Biochemist: The target's only phenylalanine sits in a helix near its C-terminus, against the first helix of an 82-residue minibinder. The target is a winged helix DNA-binding protein from an Actinomycetes bacterium.

Target sequence: MTHVLTTMGQVLVLVALKPDSRVRDIAAQVDVTDRTVLLVLSQLVEAGLITVRRRGRRNHYLVSPKGEVVIGQHAVALADIVALFEKSSRPTSPS

Starting binder: SEAERRERRRLAYGLQIVSGLLVAQHAHRAGDKEAFRQAVAFTRSALDKYMENLPGNPTESITRAVRALTRFVTLLERDAAQ

Predicted starting complex, target first:
């Protein structure tokens, strides 16, 4: 159960951090096929968590600024989910 | 280094939080109460482990995110107990 859905979480985080990621690069990083990444991306679009824009010959993935994960009557901002993956503290010294 | 290993663990548990929320969402939509309860419990455990791997002075953004996620999971736990 958890391993099947880990791919969706990994893809969401990757495109949130690198909106211009290529499907091939995402697939290599999460160790799945390109087809699986495309299916996961479509699920994320359907859920309203990302949008896709074509720019030239590549797609660009944008986390929805008003996106929420909604479960029953409750919601959490997608921005807060993405923030979990920011660097946890500021550098305190130059090296 | 220890700080780098802790950061990697924190991020790994972050992915488990996301995975748990998506499983819970799917289970809720399907009306599968047992799967929902299990996904919420998994998410709570991942959130606890995420917090165990925070540095002593986390950024304001991460602190706010942890607070929001903690509130959200608490609400889901109440739903799962019904």
């Amino acid at each position: 159960m958890t391993h099947v859905l880990t791919t969706m979480g990994q893809v969401l985080v990757l495109v949130a951090l690198k909106p211009d990621s290529r499907v091939r690069d995402i697939a290599a990083q999460v160790d799945v096929t390109d087809r699986t990444v495309l299916l996961v991306l479509s699920q994320l679009v359907e859920a309203g968590l990302i949008t896709v824009r074509r720019r030239g010959r590549r797609n660009h993935y944008l986390v929805s600024p008003k996106g929420e994960v909604v479960i029953g009557q409750h919601a959490v901002a997608l921005a807060d989910i993405v923030a979990l993956f920011e660097k946890s503290s500021r550098p305190t010294s130059p090296s | 280094s220890e700080a780098e290993r802790r950061e990697r663990r924190r991020l790994a548990y972050g992915l488990q939080i996301v995975s748990g929320l998506l499983v819970a969402q799917h289970a809720h939509r399907a009306g599968d109460k047992e799967a929902f309860r299990q996904a919420v419990a998994f998410t709570r455990s991942a959130l606890d482990k995420y917090m165990e791997n925070l540095p002593g002075n986390p950024t304001e953004s991460i602190t706010r995110a942890v607070r929001a996620l903690t509130r959200f999971v608490t609400l889901l736990e109440r739903d799962a107990a019904q």

How do they meet?

Structural biologist: Every structure and binding effect here is computed, not measured. Binder helix 1 lies across target F85 and L84 and reaches target M8, G9 and V13. Binder helix 3 covers target I71, the H74–V76 strand and D80. Each mutant is made from, and compared with, the reference, meaning the best design so far. Substitutions are always in the binder.

Biochemist: What is your best estimate for L15Q, V23E and A68R: do they strengthen, weaken or preserve binding?

Structural biologist: They preserve it, by this estimate. In helix 1, Q15 keeps leucine's contact with target F85 but loses Q10 and V13, while E23 settles against target L5. In helix 3, R68 adds a salt bridge to target D80. Gains and losses may cancel, and the starting design remains the reference.

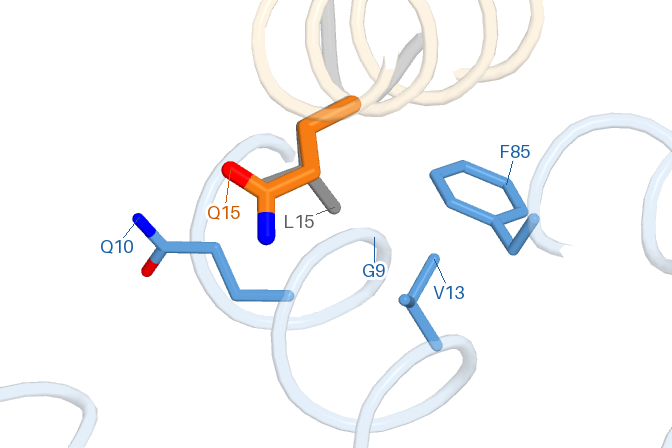
L15Q beside target G9, Q10, V13 and F85, with the old side chain gray, the new one orange and target residues blue. In every panel, a dashed line is a polar contact in that particular model; the discussion ignores those that don't recur across predictions.

Biochemist: If a mutant with L21M, P55A and R64V were built, would it beat the reference?

Structural biologist: Probably not; they are predicted to be even. Flexible M21 in helix 1 rests on target I81, which leucine only grazes, but loop residue A55 loosens proline's contact with target S88. Position 64 stays marginal to target D80.

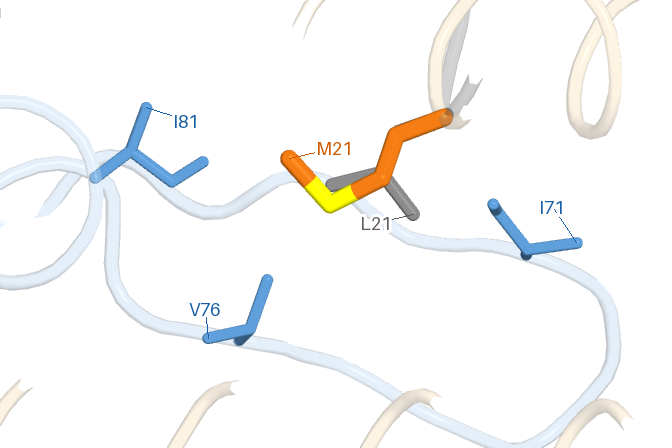
L21M with target I71, V76 and I81.

Biochemist: How do you rate R10F with L69M?

Structural biologist: Neutral, by prediction. R10 in helix 1 hydrogen-bonds to the backbone of target L84 and E86, which a phenylalanine side chain cannot do. M69 in helix 3 gives up contact with target D80. These contacts seem dispensable, though new ones to target E86 may compensate.

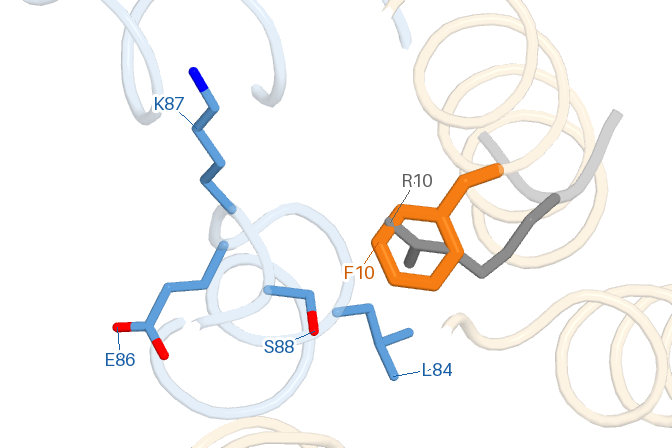
R10F near target L84, E86, K87 and S88.

Biochemist: How does binding shift, if at all, with R10I and L69V?

Structural biologist: Predicted binding hardly shifts. I10 forfeits the same backbone hydrogen bonds, and the shorter V69 leaves target D80. No new contacts appear this time, which suggests that neither original side chain contributes much.

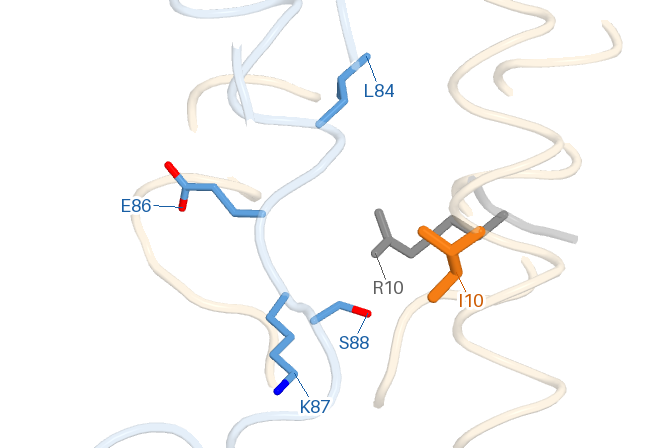
R10I near target L84, E86, K87 and S88.

Biochemist: Is S19N with L22F worth synthesizing if I want tighter binding?

Structural biologist: Yes, likely; predicted binding is far better. Both sit in helix 1. L22 rests only on target M8, whereas F22 spreads across M8, G9, L12 and L49. Glycine has no side chain, so target G9 plausibly leaves room for a flat ring among hydrophobic neighbours. N19 also meets target T6, which serine only brushes. The ring looks like the larger contribution, but the two are not separated here. This mutant becomes the reference.

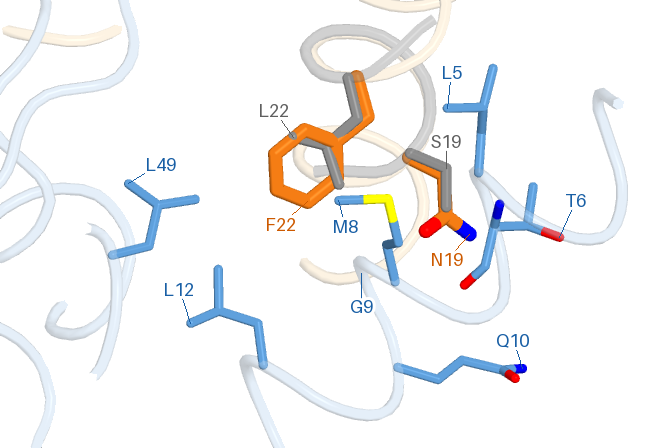
L22F and S19N among target T6, M8, G9, L12 and L49.

Biochemist: Describe the change in predicted affinity from R10H, A24L and F72M.

Structural biologist: Predicted affinity holds steady. M72 in helix 3 covers target I71, H74, A75 and V76 just as phenylalanine does, so an aromatic ring seems optional there. L24 in helix 1 reaches target I71, while H10 loses arginine's hydrogen bonds. None is carried forward.

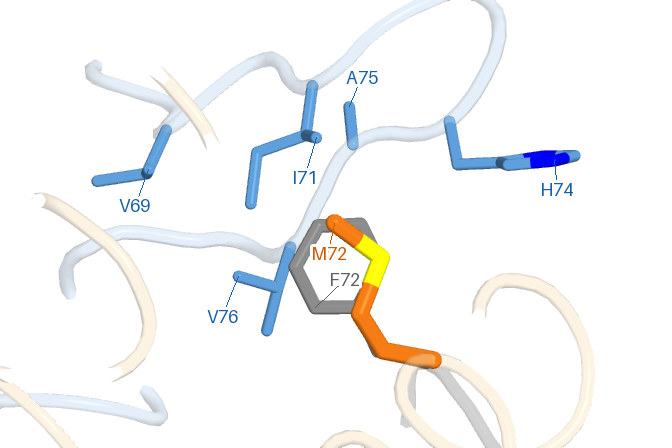
F72M with target I71, H74, A75 and V76.

Biochemist: Would you estimate that F22L, Y50F and L75F strengthen, weaken or preserve binding?

Structural biologist: They weaken it greatly, by this estimate. L22 retreats to target M8, abandoning G9, L12 and L49. F50 in helix 2 still touches target L84 but lacks the hydroxyl that bonds to its backbone. F75 stays on target H74. With N19 still present, I suspect the missing ring at 22, though the lost hydrogen bond may share the blame.

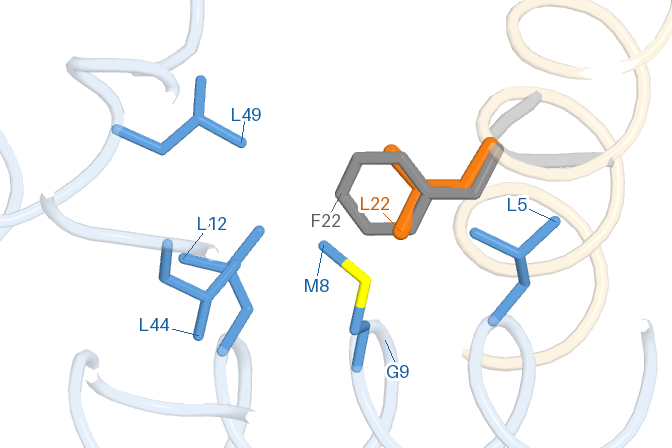
F22L among target M8, G9, L12 and L49.

Biochemist: Would L15F with T59V bind better than the reference?

Structural biologist: Probably not; the prediction is a tie. F15 extends from target Q10 to V13 and F85, while binder F22 loses target M8. Loop residue V59 keeps its hydrogen bond to target S88, understandably, since that bond joins the two backbones.

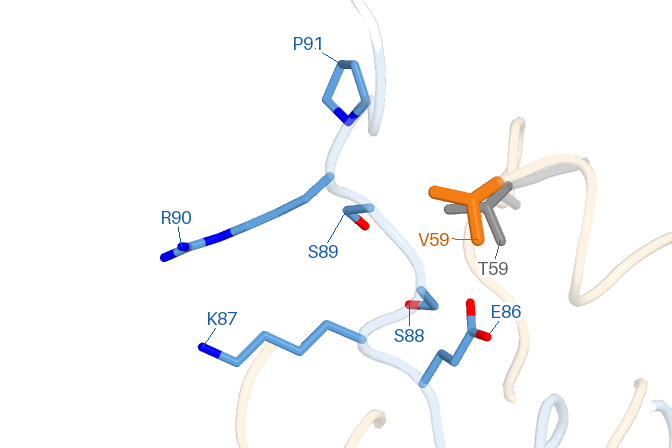
T59V beside target E86, S88, S89 and R90.

Biochemist: Rate F22Y with Y50L for me.

Structural biologist: Very harmful, according to the prediction. Y22 keeps only target M8, despite differing from phenylalanine by just a hydroxyl. That polar tip may be hard to bury beside target L12 and L49. However, L50 also loses the hydrogen bond to target L84, so again the two positions cannot be disentangled.

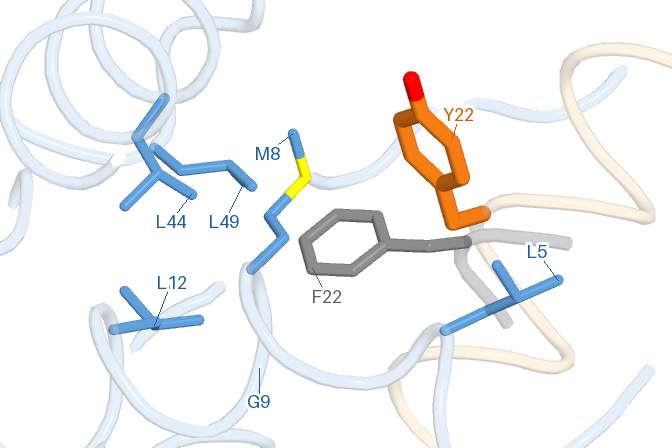
F22Y among target M8, G9, L12 and L49.

Biochemist: Can you tell me whether binding shifts with H28Y and T59S?

Structural biologist: It is not expected to shift. Y28 in helix 1 lies on target I71 and G72, one ring replacing another. S59 trades threonine's contacts with target S88 and S89 for a hydrogen bond to target E86, while binder S61 loses its own bond to that glutamate.

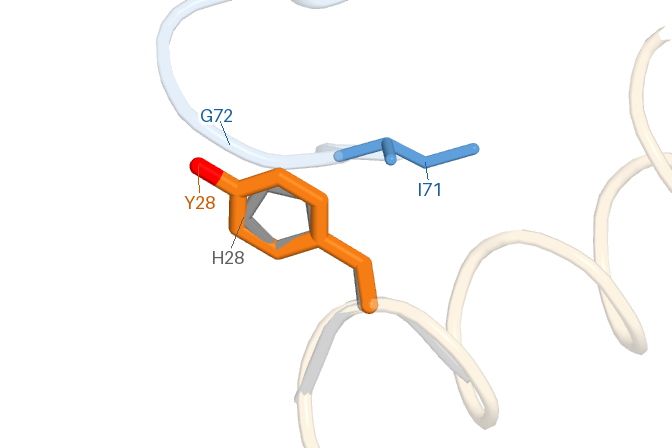
H28Y beside target I71 and G72.

Biochemist: For tighter binding, is a mutant with R10K, T59S and F72L worth making?

Structural biologist: Probably not; modelled binding looks unchanged. K10 still donates hydrogen bonds, to the target's E86 backbone and S88, and S59 again switches to target E86. The smaller L72 holds target H74 and V76 but releases I71 and A75. Partial hydrophobic cover of that strand apparently suffices.

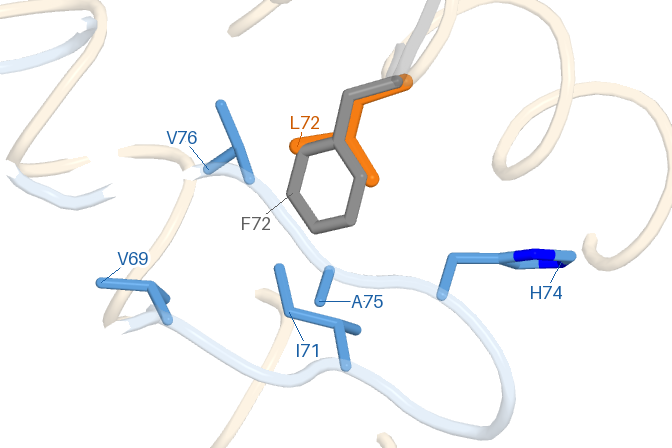
F72L with target I71, H74, A75 and V76.

Biochemist: What happens to predicted affinity with G14S, L21Y and N57Y?

Structural biologist: Predicted affinity falls sharply. S14 in helix 1 now presses on target L84 and F85, Y21 meets target I71, and loop residue Y57 stays peripheral to target S88. These contacts do not explain the fall. Crowding at 14 or 21, where larger polar side chains face a hydrophobic surface, is one possibility.

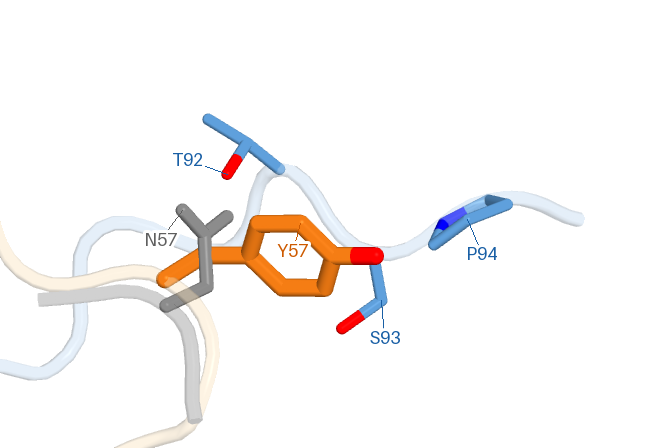
N57Y with target T92, S93 and P94.

Biochemist: What is your estimate for F22N, F72G and L75K: stronger, weaker or the same?

Structural biologist: Much weaker, by this estimate. Small, polar N22 loses the whole hydrophobic patch and only skims target A47. G72 has no side chain to cover the target strand, although K75 still lies on target H74. Stripping two hydrophobic contact areas at once is the likely cause.

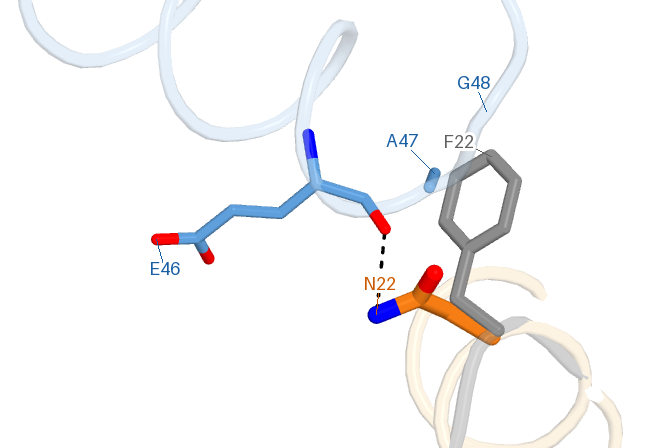
F22N with target E46, A47 and G48, the old binder laid onto the new pose.

Biochemist: Suppose P58G, R64K and L75M were built together. Would that beat the reference?

Structural biologist: Probably not; they come out level in the prediction. Loop position 58 has little contact to lose, and M75 takes over leucine's place on target H74. K64 in helix 3 gains a salt bridge to target D80, but as with binder R68, pairing with that aspartate brings no evident reward.

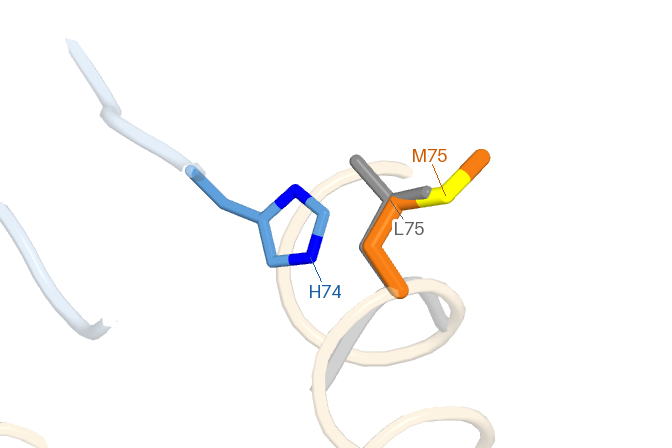
L75M beside target H74.

Biochemist: How would you rate F22Q, F72L and L75I?

Structural biologist: Strongly harmful to predicted binding. Q22 hydrogen-bonds to target T6 and the G9 backbone but gives up the ring's hydrophobic packing. L72 keeps target H74 and V76, as in the earlier neutral mutant, and I75 keeps target H74. That points to position 22, where hydrogen bonds seem a poor exchange for a buried ring.

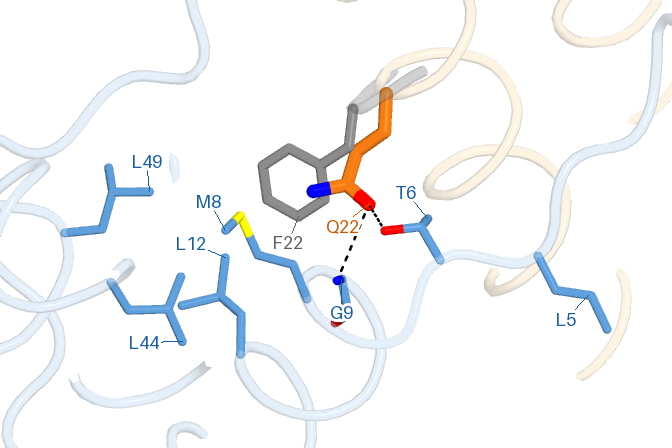
F22Q among target T6, M8, G9, L12 and L49.

Biochemist: Which way, if any, does binding move with V18K, A65Y and F72Y?

Structural biologist: Far downward, by prediction. No reliable bound arrangement emerges, so I cannot describe new contacts. In the reference, V18 in helix 1 sits on target G9 and F85, A65 in helix 3 on target D80, and F72 on the target strand. A buried charge at 18 or extra bulk at 65 could disrupt that fit, and the hydroxyl at 72 may contribute.

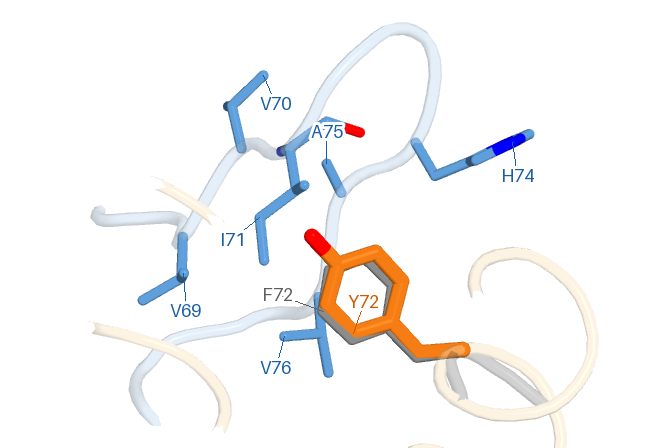
F72Y with target I71, H74, A75 and V76, the mutant laid onto the earlier design's pose.

Biochemist: Would R10Q with S61R be worth synthesizing for tighter binding?

Structural biologist: Probably not; computed binding is about the same. Q10 loses arginine's backbone hydrogen bonds, and binder E7 lets go of target S88. R61 in helix 3 turns serine's hydrogen bond with target E86 into a salt bridge. Water may compete well for these polar partners, leaving little net effect.

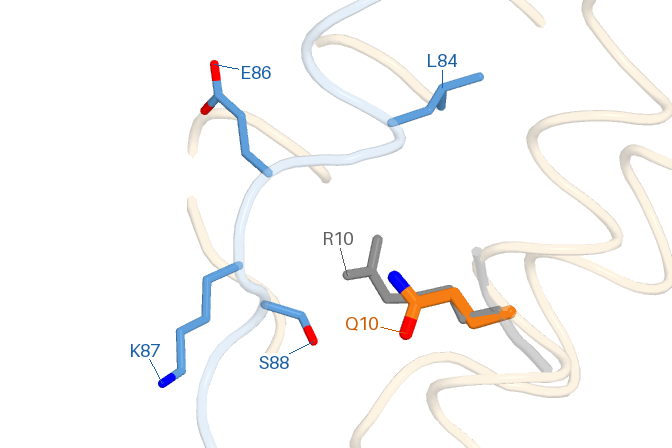
R10Q near target L84, E86, K87 and S88.

Biochemist: Describe how predicted affinity responds to L15Q, V23E and Q38R.

Structural biologist: Predicted affinity rises, and this mutant becomes the reference. Where leucine touches only target Q10, Q15 adds V13 and a hydrogen bond to the G9 backbone. E23 reaches beyond valine's contact with target L5 to M1 and T2, accepting hydrogen bonds from T2's backbone and side chain. Position 38 in helix 2 makes no lasting contact before or after.

L15Q and V23E also appear in the first mutant, without these bonds or any gain. Perhaps N19 and F22 seat the helix so that the bonds can form, but the third substitution differs too, so that remains an inference.

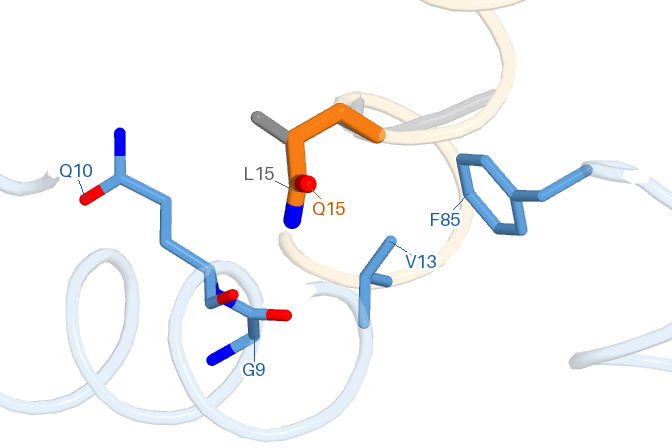
L15Q beside target G9, Q10, V13 and F85.

Biochemist: By your estimate, do N57L, R64E and L76M strengthen, weaken or preserve binding?

Structural biologist: They preserve it, by this estimate. L57 stays at the fringe near target S88, and M76 in helix 3 keeps leucine's contact with target I71. E64 scarcely reaches target D80, which may be why reversing the charge is tolerated. The reference stands.

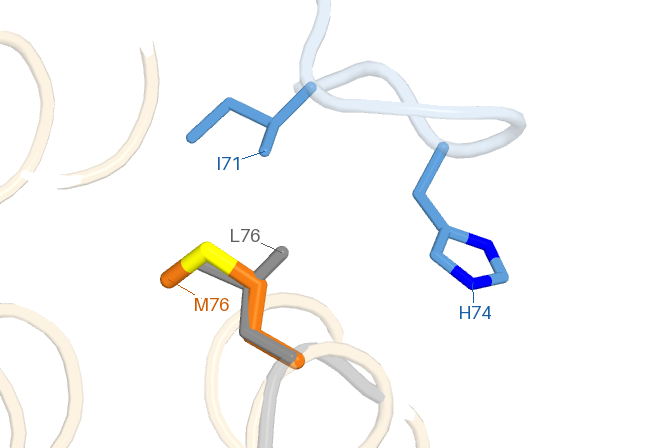
L76M beside target I71 and H74.

Biochemist: Which design comes out best overall?

Structural biologist: The one carrying L15Q, S19N, L22F, V23E and Q38R. It is predicted to bind far better than the starting design, and its interface is modelled with confidence.

Final binder: SEAERRERRRLAYGQQIVNGLFEAQHAHRAGDKEAFRRAVAFTRSALDKYMENLPGNPTESITRAVRALTRFVTLLERDAAQ

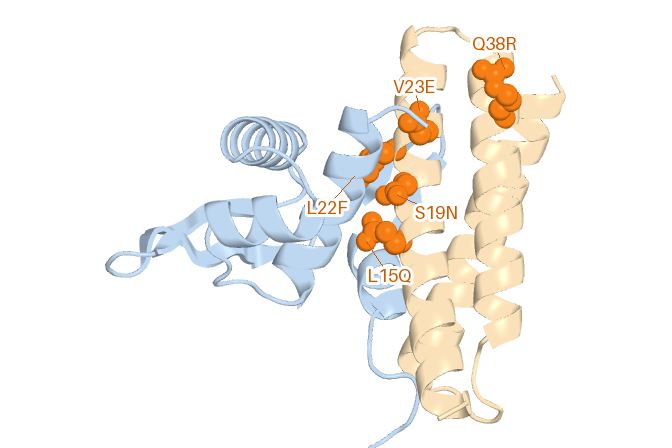
The whole final complex, with the target pale blue, the binder pale orange and side chains that differ from the start as orange spheres.

Biochemist: So what does this target want from a binder?

Structural biologist: The predictions favor a helix fitted closely to the target's N-terminal helix. Above all, they favor phenylalanine at binder position 22, against target M8, G9, L12 and L49. Every mutant replacing it, whether with leucine, tyrosine, asparagine or glutamine, fares far worse, though each carries other substitutions. Around that ring they favor polar side chains: N19 against target T6, Q15 bonding to target G9, and E23 bonding to target T2.

They also support keeping binder V18 hydrophobic, G14 and A65 small, position 21 aliphatic, and Y50 able to bond to target L84, although that evidence comes from combined substitutions. Binder position 72 accepts phenylalanine, methionine or leucine against the target strand, while glycine and tyrosine appear only in much poorer mutants. Binder position 10 is permissive, and added salt bridges to target D80 or E86 show no predicted benefit. The things to avoid appear to be lost packing, buried charge and extra polar bulk in the hydrophobic centre of the interface.